A nanobody against a nuclear transport factor 2 family protein, change by change

How does a small protein hold a surface that is mostly greasy but edged with charge? That is the problem here. The target is a nuclear transport factor 2 family protein from Cyanophyceae, and the sequence shown may be one domain of it. The site offers oily side chains (Phe51, Leu134, Leu135, Phe137, Val138), the broad ring of Trp101, and two acids, Glu67 and Asp68. A binder must cover the oil without wasting polar groups, and answer the acids with suitable partners. The binder is a nanobody, a single antibody domain that makes contact largely through three loops, CDR1 to CDR3.

Everything below, structures and outcomes alike, is computed: the verdicts are predictions taken from a model's own score of the interface, and nothing has been measured.

Target sequence: MVPKDMLEHTTVSIEGVDNATVIRYMDDMNANDFDALIELFAPDGAMHPPFQKPIVGKEAILQFLQEDCKNLKVVPESGVEEPAEEGFEQFRVKGKVYSPWLNAWVNVAWRFSLNLEGKISLVAIEVIASPKELLKFVS
Starting nanobody, the first baseline: EVQLVESGGGVVQPGGSLRLSCVASRIIFGLNLTAWYRQTPGNQRDWLATIIGDDLTFYADSVKGRFTVSRDNAKNTVYLQMNSLRPEDTALYYCRDIIRNYWGQGTLVTVSS

In silico complex, binder last:
Amino acid sequence: MVPKDMLEHTTVSIEGVDNATVIRYMDDMNANDFDALIELFAPDGAMHPPFQKPIVGKEAILQFLQEDCKNLKVVPESGVEEPAEEGFEQFRVKGKVYSPWLNAWVNVAWRFSLNLEGKISLVAIEVIASPKELLKFVS
Amino acid sequence: EVQLVESGGGVVQPGGSLRLSCVASRIIFGLNLTAWYRQTPGNQRDWLATIIGDDLTFYADSVKGRFTVSRDNAKNTVYLQMNSLRPEDTALYYCRDIIRNYWGQGTLVTVSS
């Protein structure tokens, strides 16, 4: 009998995107496995969270994940591959994120830029909200 | 963890102006989602203004047109410019990091005739 805390993690499914790195990013985020998640980044990779400056380098990104991303839940829904500069792949994914600090689900878009080795060079996250929705979260 | 320090409070005559500052101890993450509140004794804190990023701003009706929130990225500082001050603006003013729900200790503004 498998204990509850040892249940298999489900792999997310993203309509229109089957890239392994993008899927693993979402799965590792949901599992709060930040040691695994950080290994998806190129050594000089960057994360650009919403409303914050870009975070460059694996050490800084790991610290941000540990401090700010614990207990987030990500639900990617659909995405597309986008045209990219030579030597990169680019994907745009839409979905939602549960933020424990806001106690709310937020619509977001991720933009992933992957290098030739399939590592994340940049992941940028944008909140998709009307001004009225945003005011509700920030007042 | 983020620690916030407000400054710039003081005593001013009605019609005067003050600029409050809010500084965060950790520059790396910045003050990208910062709000200002004020409180008088025995009352709840009142929301006044919020700045998101460089220039997306929201204001309570009671201060709209008189108060302006802004941000200096180089100094990791958020400002509240308060103009046309009135005696009813007398309060303890706080900044808040919305993302992490941290508050400063407050800075006192007194508007007296």

Residues are numbered sequentially along each chain, not by an antibody scheme. Each trial alters the current baseline, which is replaced only when a variant is predicted to be better.

Trial 1. Problem: In CDR1, the binder's Asn32 hydrogen-bonds to the backbone of the target's Phe51 and packs against Phe51 and Gln52. In CDR2, Ile52 packs against the target's Phe51, Leu134 and Val138. If p.Asn32Tyr and p.Ile52Leu were made together, would you call the result a stronger or weaker binder? Solution: Neither; it is predicted to be comparable to before, and the baseline stays. Tyr32 loses the hydrogen bond but reaches Lys53 as well as Phe51 and Gln52, while Leu52 gives up Val138. Perhaps the added bulk offsets the losses, though the pair can't be separated.

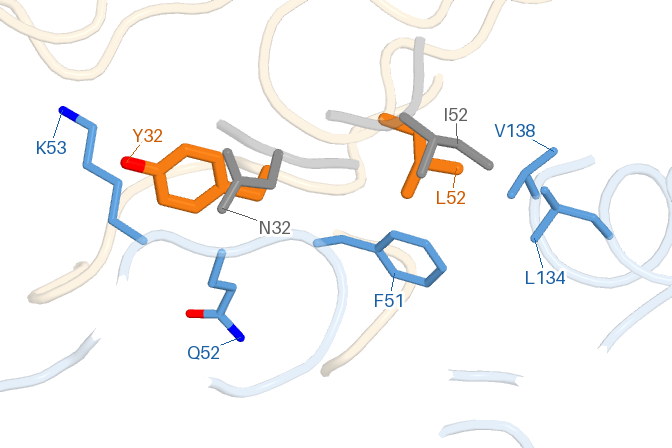
Close-up of p.Asn32Tyr and p.Ile52Leu, with the old side chains gray, the new ones orange and the target's Phe51, Gln52, Lys53, Leu134 and Val138 blue. The close-ups each come from a single predicted structure, whose polar contacts are dashed; some don't hold up in repeat predictions, and the text doesn't count them.

Trial 2. Problem: Arg100, in CDR3, forms a salt bridge with the target's Asp68. Would it be possible for you to tell me how binding shifts, if at all, with the p.Arg100Lys variant? Solution: It isn't predicted to shift, so Arg100 stays. Lys100 keeps the salt bridge and also packs against the target's Trp101. The likely reason is that both side chains carry the positive charge that Asp68 calls for.

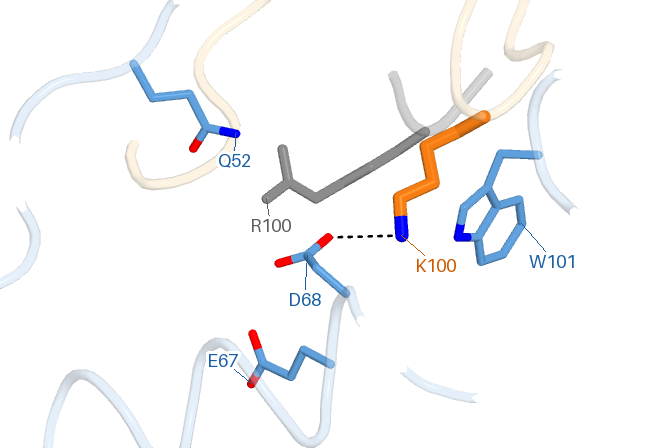
Close-up of p.Arg100Lys beside the target's Gln52, Glu67, Asp68 and Trp101.

Trial 3. Problem: Two CDR1 residues change at once. Arg26 forms a salt bridge with the target's Glu67, and Phe29 packs against the target's Phe64. Is this binder improved by p.Arg26Ser with p.Phe29Tyr? Solution: It appears not; the prediction is essentially unchanged, and the baseline stays. Ser26 makes no lasting contact with the target, and Tyr29 rests on Gln63 instead of Phe64. The salt bridge to Glu67 may therefore be worth little, unless Tyr29 makes up for its loss.

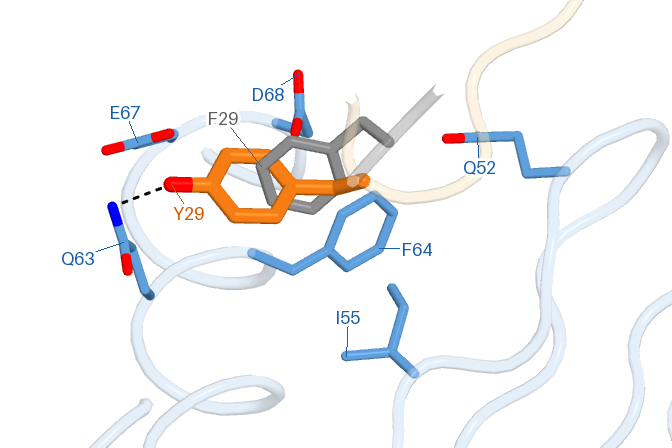
Close-up of p.Phe29Tyr near the target's Gln52, Ile55, Gln63, Phe64, Glu67 and Asp68.

Trial 4. Problem: Return to Asn32, with its hydrogen bond to the backbone of Phe51 and its packing on Phe51 and Gln52. Does the p.Asn32Pro variant gain or lose affinity for the target compared with the baseline? Solution: It is predicted to gain affinity, and Pro32 enters the new baseline. Yet the hydrogen bond is gone and only the packing on Phe51 and Gln52 remains, so the contacts don't explain the gain. One inference is that proline, the most rigid residue, helps hold the loop in a suitable shape.

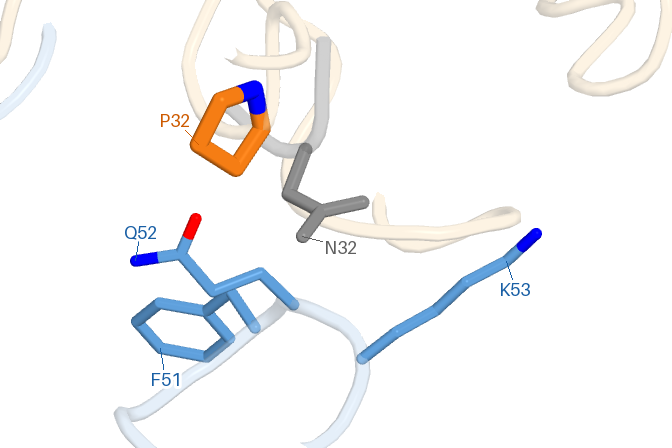
Close-up of p.Asn32Pro against the target's Phe51, Gln52 and Lys53.

Trial 5. Problem: Still in CDR1, Ile28 lies near the target's Gln63 and Glu67 with little real contact, and Leu33 packs against Val138. If p.Ile28Thr and p.Leu33Phe were made together, would the binder be stronger or weaker? Solution: Stronger, by prediction, and both changes are carried forward. Thr28 makes no steady contact, but Phe33 now covers the target's Leu134, Phe137 and Val138. Nearby, Tyr37 gains a hydrogen bond to the backbone of Val138 as Thr50 loses its own; Trp47 moves from Ser139 to Val138, and Ile98 reaches Phe137. A larger aromatic ring plausibly suits this oily patch, though Thr28 may share the credit.

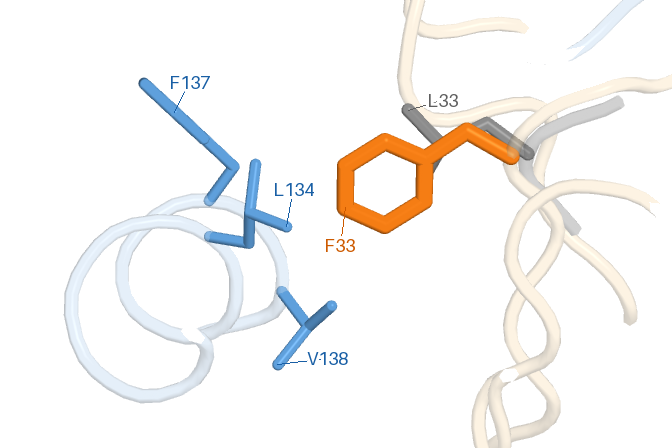
Close-up of p.Leu33Phe facing the target's Leu134, Phe137 and Val138.

Trial 6. Problem: Arg26 still pairs with the target's Glu67, and Thr50, in CDR2, packs against Val138. How does binding shift, if at all, with p.Arg26Lys and p.Thr50Met? Solution: No shift is predicted, and neither change is kept. Lys26 makes no steady contact. Met50 touches Leu135 as well as Val138, but the binder's Phe33 loses Val138. The longer side chain may simply trade one oily contact for another.

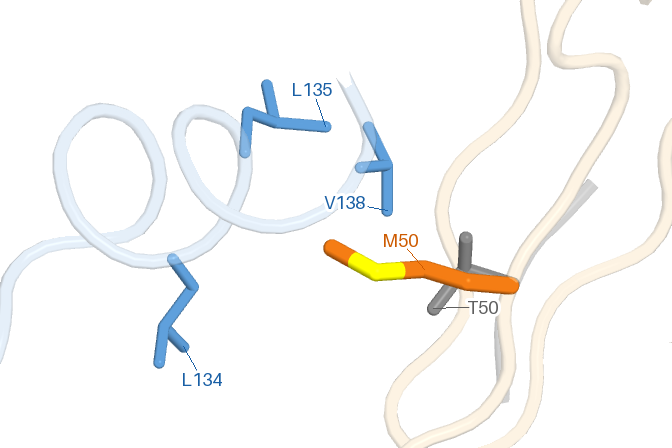
Close-up of p.Thr50Met near the target's Leu134, Leu135 and Val138.

Trial 7. Problem: In the current baseline, Arg100 both bridges to the target's Asp68 and packs on Trp101. Is the binder improved by p.Arg100Asn? Solution: It appears not; predicted binding worsens, and Arg100 stays. Asn100 still packs on Trp101, but the salt bridge is gone. Asparagine is neutral, so the likely cost is an acid left without its partner.

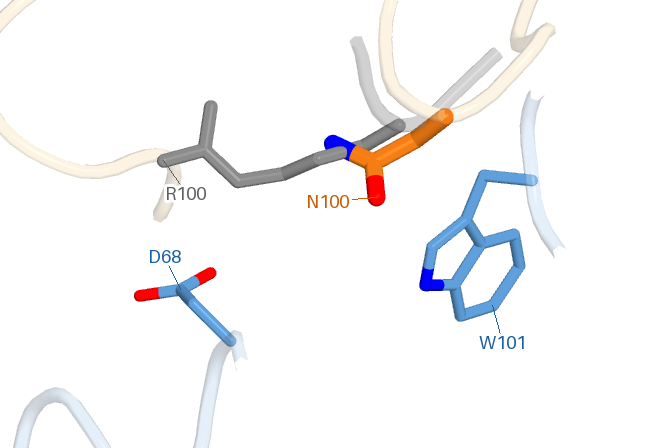
Close-up of p.Arg100Asn beside the target's Asp68 and Trp101.

Trial 8. Problem: Phe33 covers the target's Leu134, Phe137 and Val138, while Ile98, in CDR3, packs on Phe137 and Val138. With p.Phe33Trp and p.Ile98Val together, is affinity gained or lost? Solution: The prediction is a gain, and both changes join the baseline. Trp33 keeps all three contacts and adds Phe51; Val98 keeps only Val138. The wider ring probably buries more oily surface, with the smaller valine perhaps making room, but the pair is untested apart.

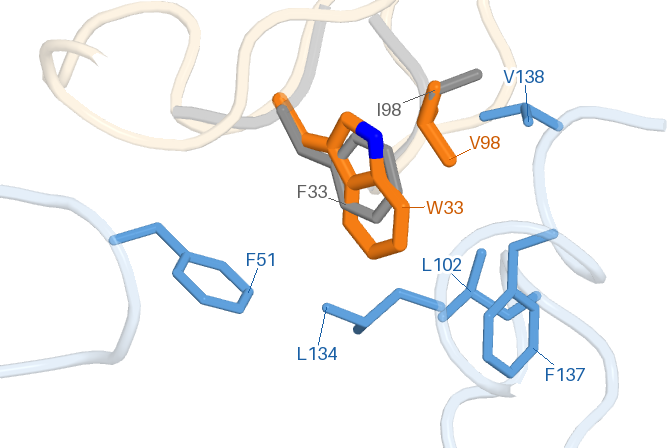
Close-up of p.Phe33Trp and p.Ile98Val among the target's Phe51, Leu102, Leu134, Phe137 and Val138.

Trial 9. Problem: Ile52 packs on the target's Phe51 and Leu134; Arg100 holds Asp68 and Trp101. If p.Ile52Leu and p.Arg100Tyr were made, would the result be stronger or weaker? Solution: Weaker, and by a wide margin in the prediction; the baseline stays. The model settles on no trustworthy placement, so the new contacts can't be read. Tyrosine's lack of positive charge is a plausible cause, but leucine's share is unknown.

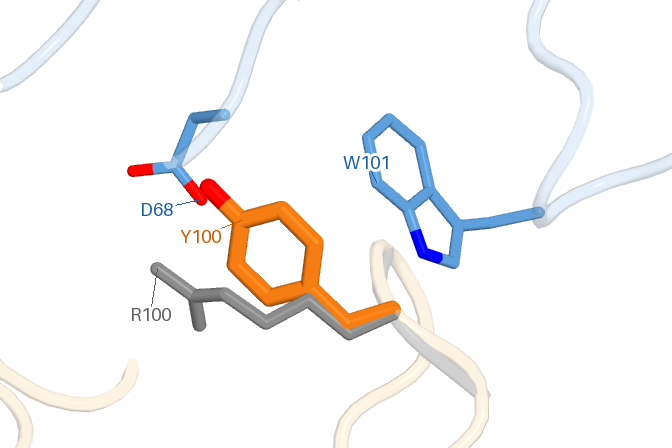
Close-up of p.Arg100Tyr, laid onto the earlier design's pose, with the target's Asp68 and Trp101.

Trial 10. Problem: Phe58, in CDR2, packs against the target's Pro131 and Leu135. How does binding shift, if at all, with p.Phe58Gln? Solution: It is predicted to shift downward, and Phe58 stays. Gln58 keeps Leu135 but loses Pro131. A polar side chain is probably a poor substitute for an aromatic ring on this oily surface.

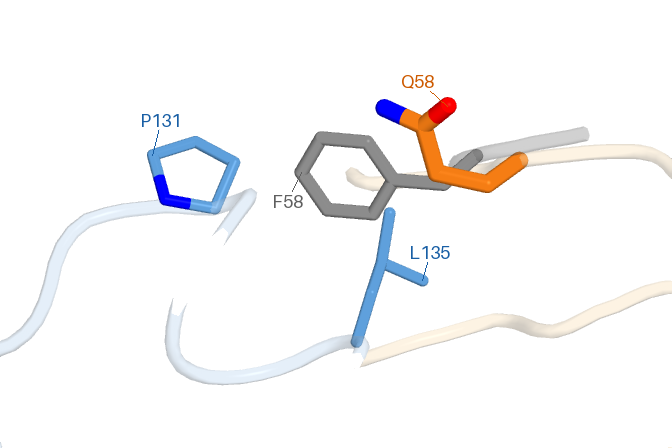
Close-up of p.Phe58Gln against the target's Pro131 and Leu135.

Trial 11. Problem: Thr28 now hydrogen-bonds to the target's Gln63 and Glu67, and Pro32 packs on Phe51 and Gln52. Is the binder improved by p.Thr28Leu with p.Pro32Leu? Solution: It appears not; predicted binding worsens greatly, and the baseline stays. Leu28 has no steady contact, Leu32 adds Lys53 to its packing, and the neighboring Phe29 loses Gln63. Leucine's side chain can't replace threonine's hydrogen bonds, which may be part of the cost; losing proline may be another.

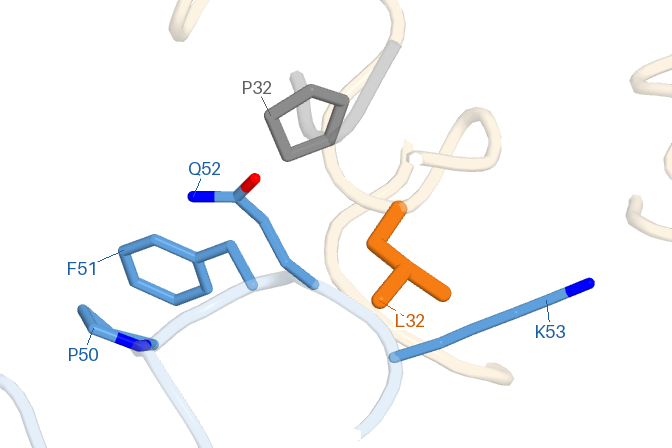
Close-up of p.Pro32Leu near the target's Pro50, Phe51, Gln52 and Lys53.

Trial 12. Problem: Thr50 sits close to the target's Leu135 and Val138 without firm contact, and Phe58 packs on Pro131 and Leu135. Does the variant with p.Thr50Ile and p.Phe58Leu gain or lose affinity? Solution: It loses a great deal, by prediction, and neither change is kept. Ile50 packs on Val138, Leu58 keeps both of its contacts, and the binder's Ile99 gains Leu102. But Trp33 and Val98 both lose Val138. Bulk at position 50 may be crowding them, though the loss of the ring at 58 could also matter.

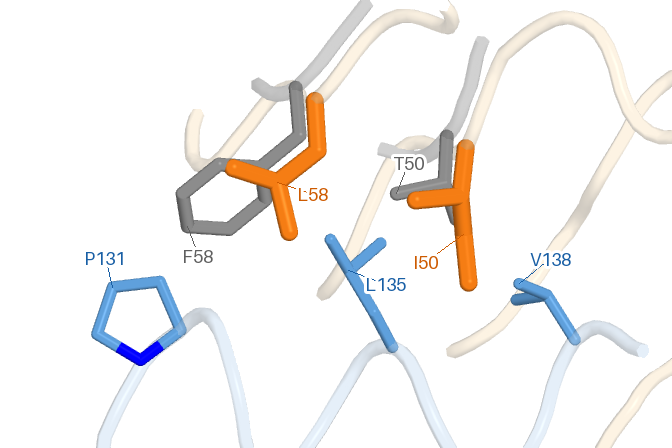
Close-up of p.Phe58Leu and p.Thr50Ile with the target's Pro131, Leu135 and Val138.

Trial 13. Problem: Pro32 makes only modest packing contacts, with the target's Phe51 and Gln52. If p.Pro32Arg were made, would the binder be stronger or weaker? Solution: Neither; the prediction is comparable, and Pro32 stays. This is despite Arg32 adding Phe64, a hydrogen bond to Gln52 and a salt bridge with Asp68, while Thr28 packs on Gln63. Asp68 already has Arg100 as a partner, so a second positive charge may add little.

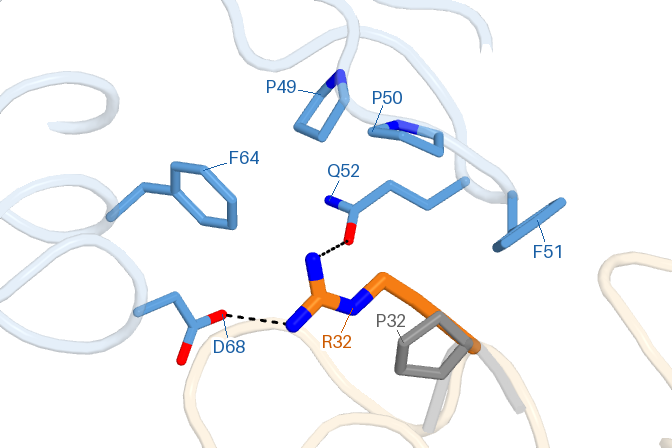
Close-up of p.Pro32Arg among the target's Pro49, Pro50, Phe51, Gln52, Phe64 and Asp68.

Trial 14. Problem: p.Arg100Asn returns, now in a baseline with Trp33 and Val98. Arg100 again bridges to the target's Asp68 and packs on Trp101. How does binding shift? Solution: Sharply downward, by prediction, and Arg100 stays. The position of Asn100 can't be modelled with confidence, so its contacts say nothing. The missing positive charge remains the likeliest reason; why the drop is larger than before is unclear.

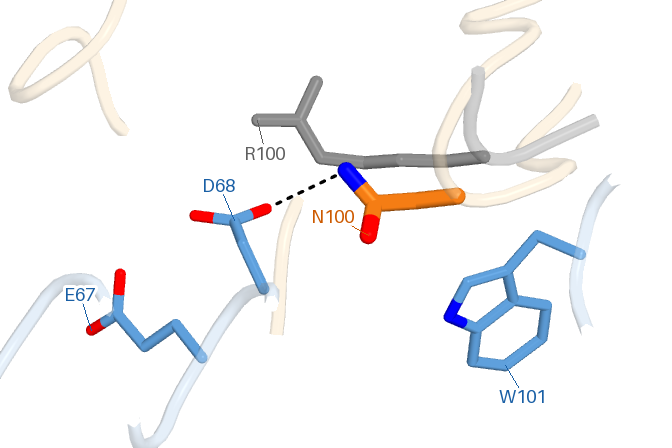
Close-up of p.Arg100Asn near the target's Glu67, Asp68 and Trp101.

Trial 15. Problem: Two CDR3 residues sit lightly at the interface: Ile99 near the target's Trp101 and Leu102, and Asn101 near Trp101. Is the binder improved by p.Ile99Val with p.Asn101Ala? Solution: It appears not; no real change is predicted, and the baseline stays. Val99 remains only loosely placed, near Ser99, Trp101 and Leu102, while Ala101 now packs on Trp101. Contacts this light probably leave little to win or lose.

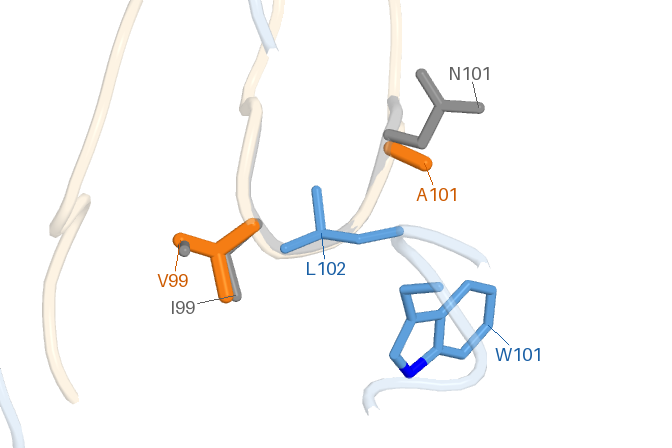
Close-up of p.Ile99Val and p.Asn101Ala beside the target's Trp101 and Leu102.

Trial 16. Problem: Pro32 packs on the target's Phe51 and Gln52, and Thr50 lies near Leu135 and Val138. Does the variant with p.Pro32Leu and p.Thr50Ala gain or lose affinity? Solution: It is predicted to lose much of it, and the baseline stays. Leu32 keeps both contacts, Ala50 stays near Val138 only, Trp47 gains Ser139 and Phe29 loses Gln63. These small shifts don't account for so large a fall. Losing proline's rigidity is one possibility.

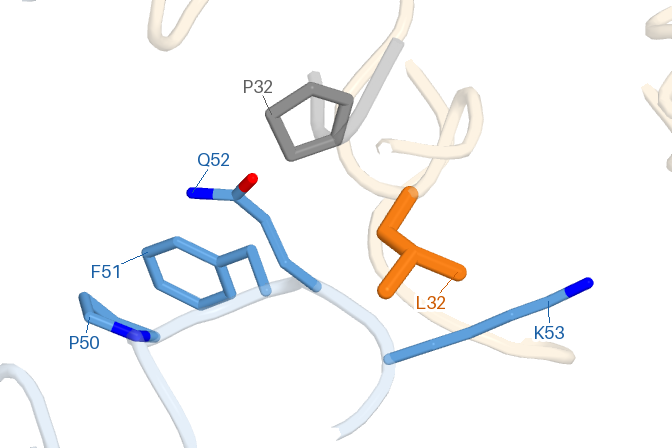
Close-up of p.Pro32Leu with the target's Pro50, Phe51, Gln52 and Lys53.

Trial 17. Problem: Thr50 is again only close to the target's Leu135 and Val138, and Phe58 packs on Pro131 and Leu135. If p.Thr50Leu and p.Phe58Leu were made, stronger or weaker? Solution: Much weaker, by prediction, and neither is kept. Leu50 packs on Val138 and Leu58 keeps both contacts, but Trp33 loses Val138. Bulk at 50 may again be disturbing the tryptophan, with the change at 58 an equal suspect.

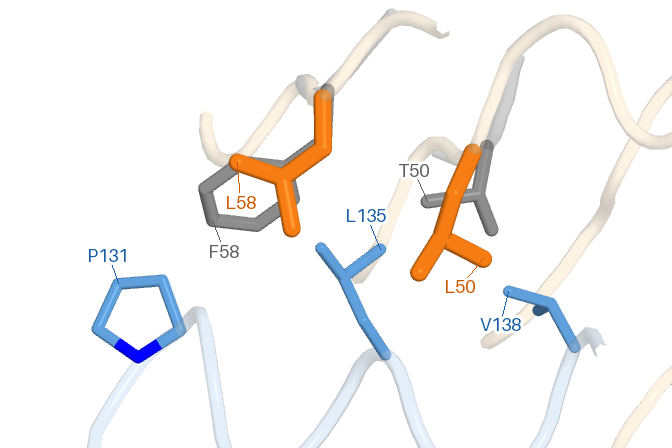
Close-up of p.Phe58Leu and p.Thr50Leu against the target's Pro131, Leu135 and Val138.

Trial 18. Problem: Ile52 packs on the target's Phe51 and Leu134, and its neighbor Gly53 comes close to Phe51. How does binding shift with p.Ile52Lys and p.Gly53Asp? Solution: Far downward, by prediction, and the baseline stands. Neither new residue is placed with confidence, so no contacts can be read. Putting charged groups beside oily ones is the probable fault, though the two can't be told apart.

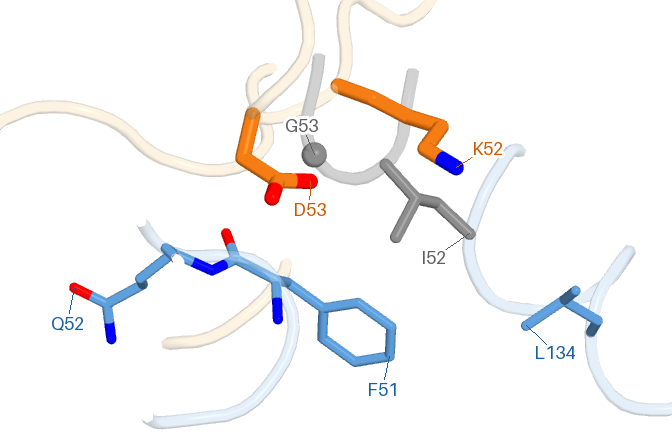
Close-up of p.Gly53Asp and p.Ile52Lys near the target's Phe51, Gln52 and Leu134.

The best design is therefore the baseline set in trial 8. It differs from the start by p.Ile28Thr, p.Asn32Pro, p.Leu33Trp and p.Ile98Val, and is predicted to bind far better than the start, with moderate confidence in its modelled interface.

Final nanobody: EVQLVESGGGVVQPGGSLRLSCVASRITFGLPWTAWYRQTPGNQRDWLATIIGDDLTFYADSVKGRFTVSRDNAKNTVYLQMNSLRPEDTALYYCRDVIRNYWGQGTLVTVSS

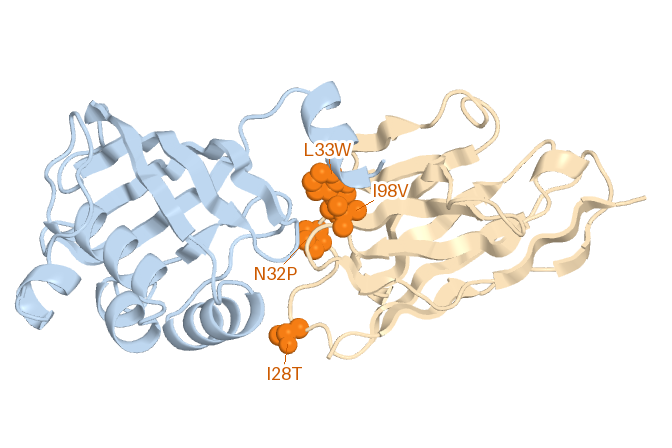
The whole final complex, with the target pale blue, the binder pale orange and the side chains that differ from the start shown as orange spheres.

What, then, does this target want from a binder? The predictions favor a broad aromatic at position 33, lying over Phe51, Leu134, Phe137 and Val138, although each step toward tryptophan came with a second change. They favor an aromatic at 58, over Pro131 and Leu135: glutamine alone is worse there, and leucine appears only in poor pairs. Position 100 needs a positive charge for Asp68; lysine matches arginine in the starting design, while asparagine fails twice. Proline suits 32, where arginine only equals it and leucine appears only in much worse pairs. An oily residue seems right at 52, and a modest threonine at 50, though methionine was tolerated there earlier. Threonine at 28 can hydrogen-bond to Gln63 and Glu67. Tyr37, Trp47 and Arg96 also touch the target in the final model, but were never varied. What to avoid is neutralizing position 100, placing polar or charged groups against the oily patch, and counting contacts as proof: Arg32 gains several and is predicted to be no better.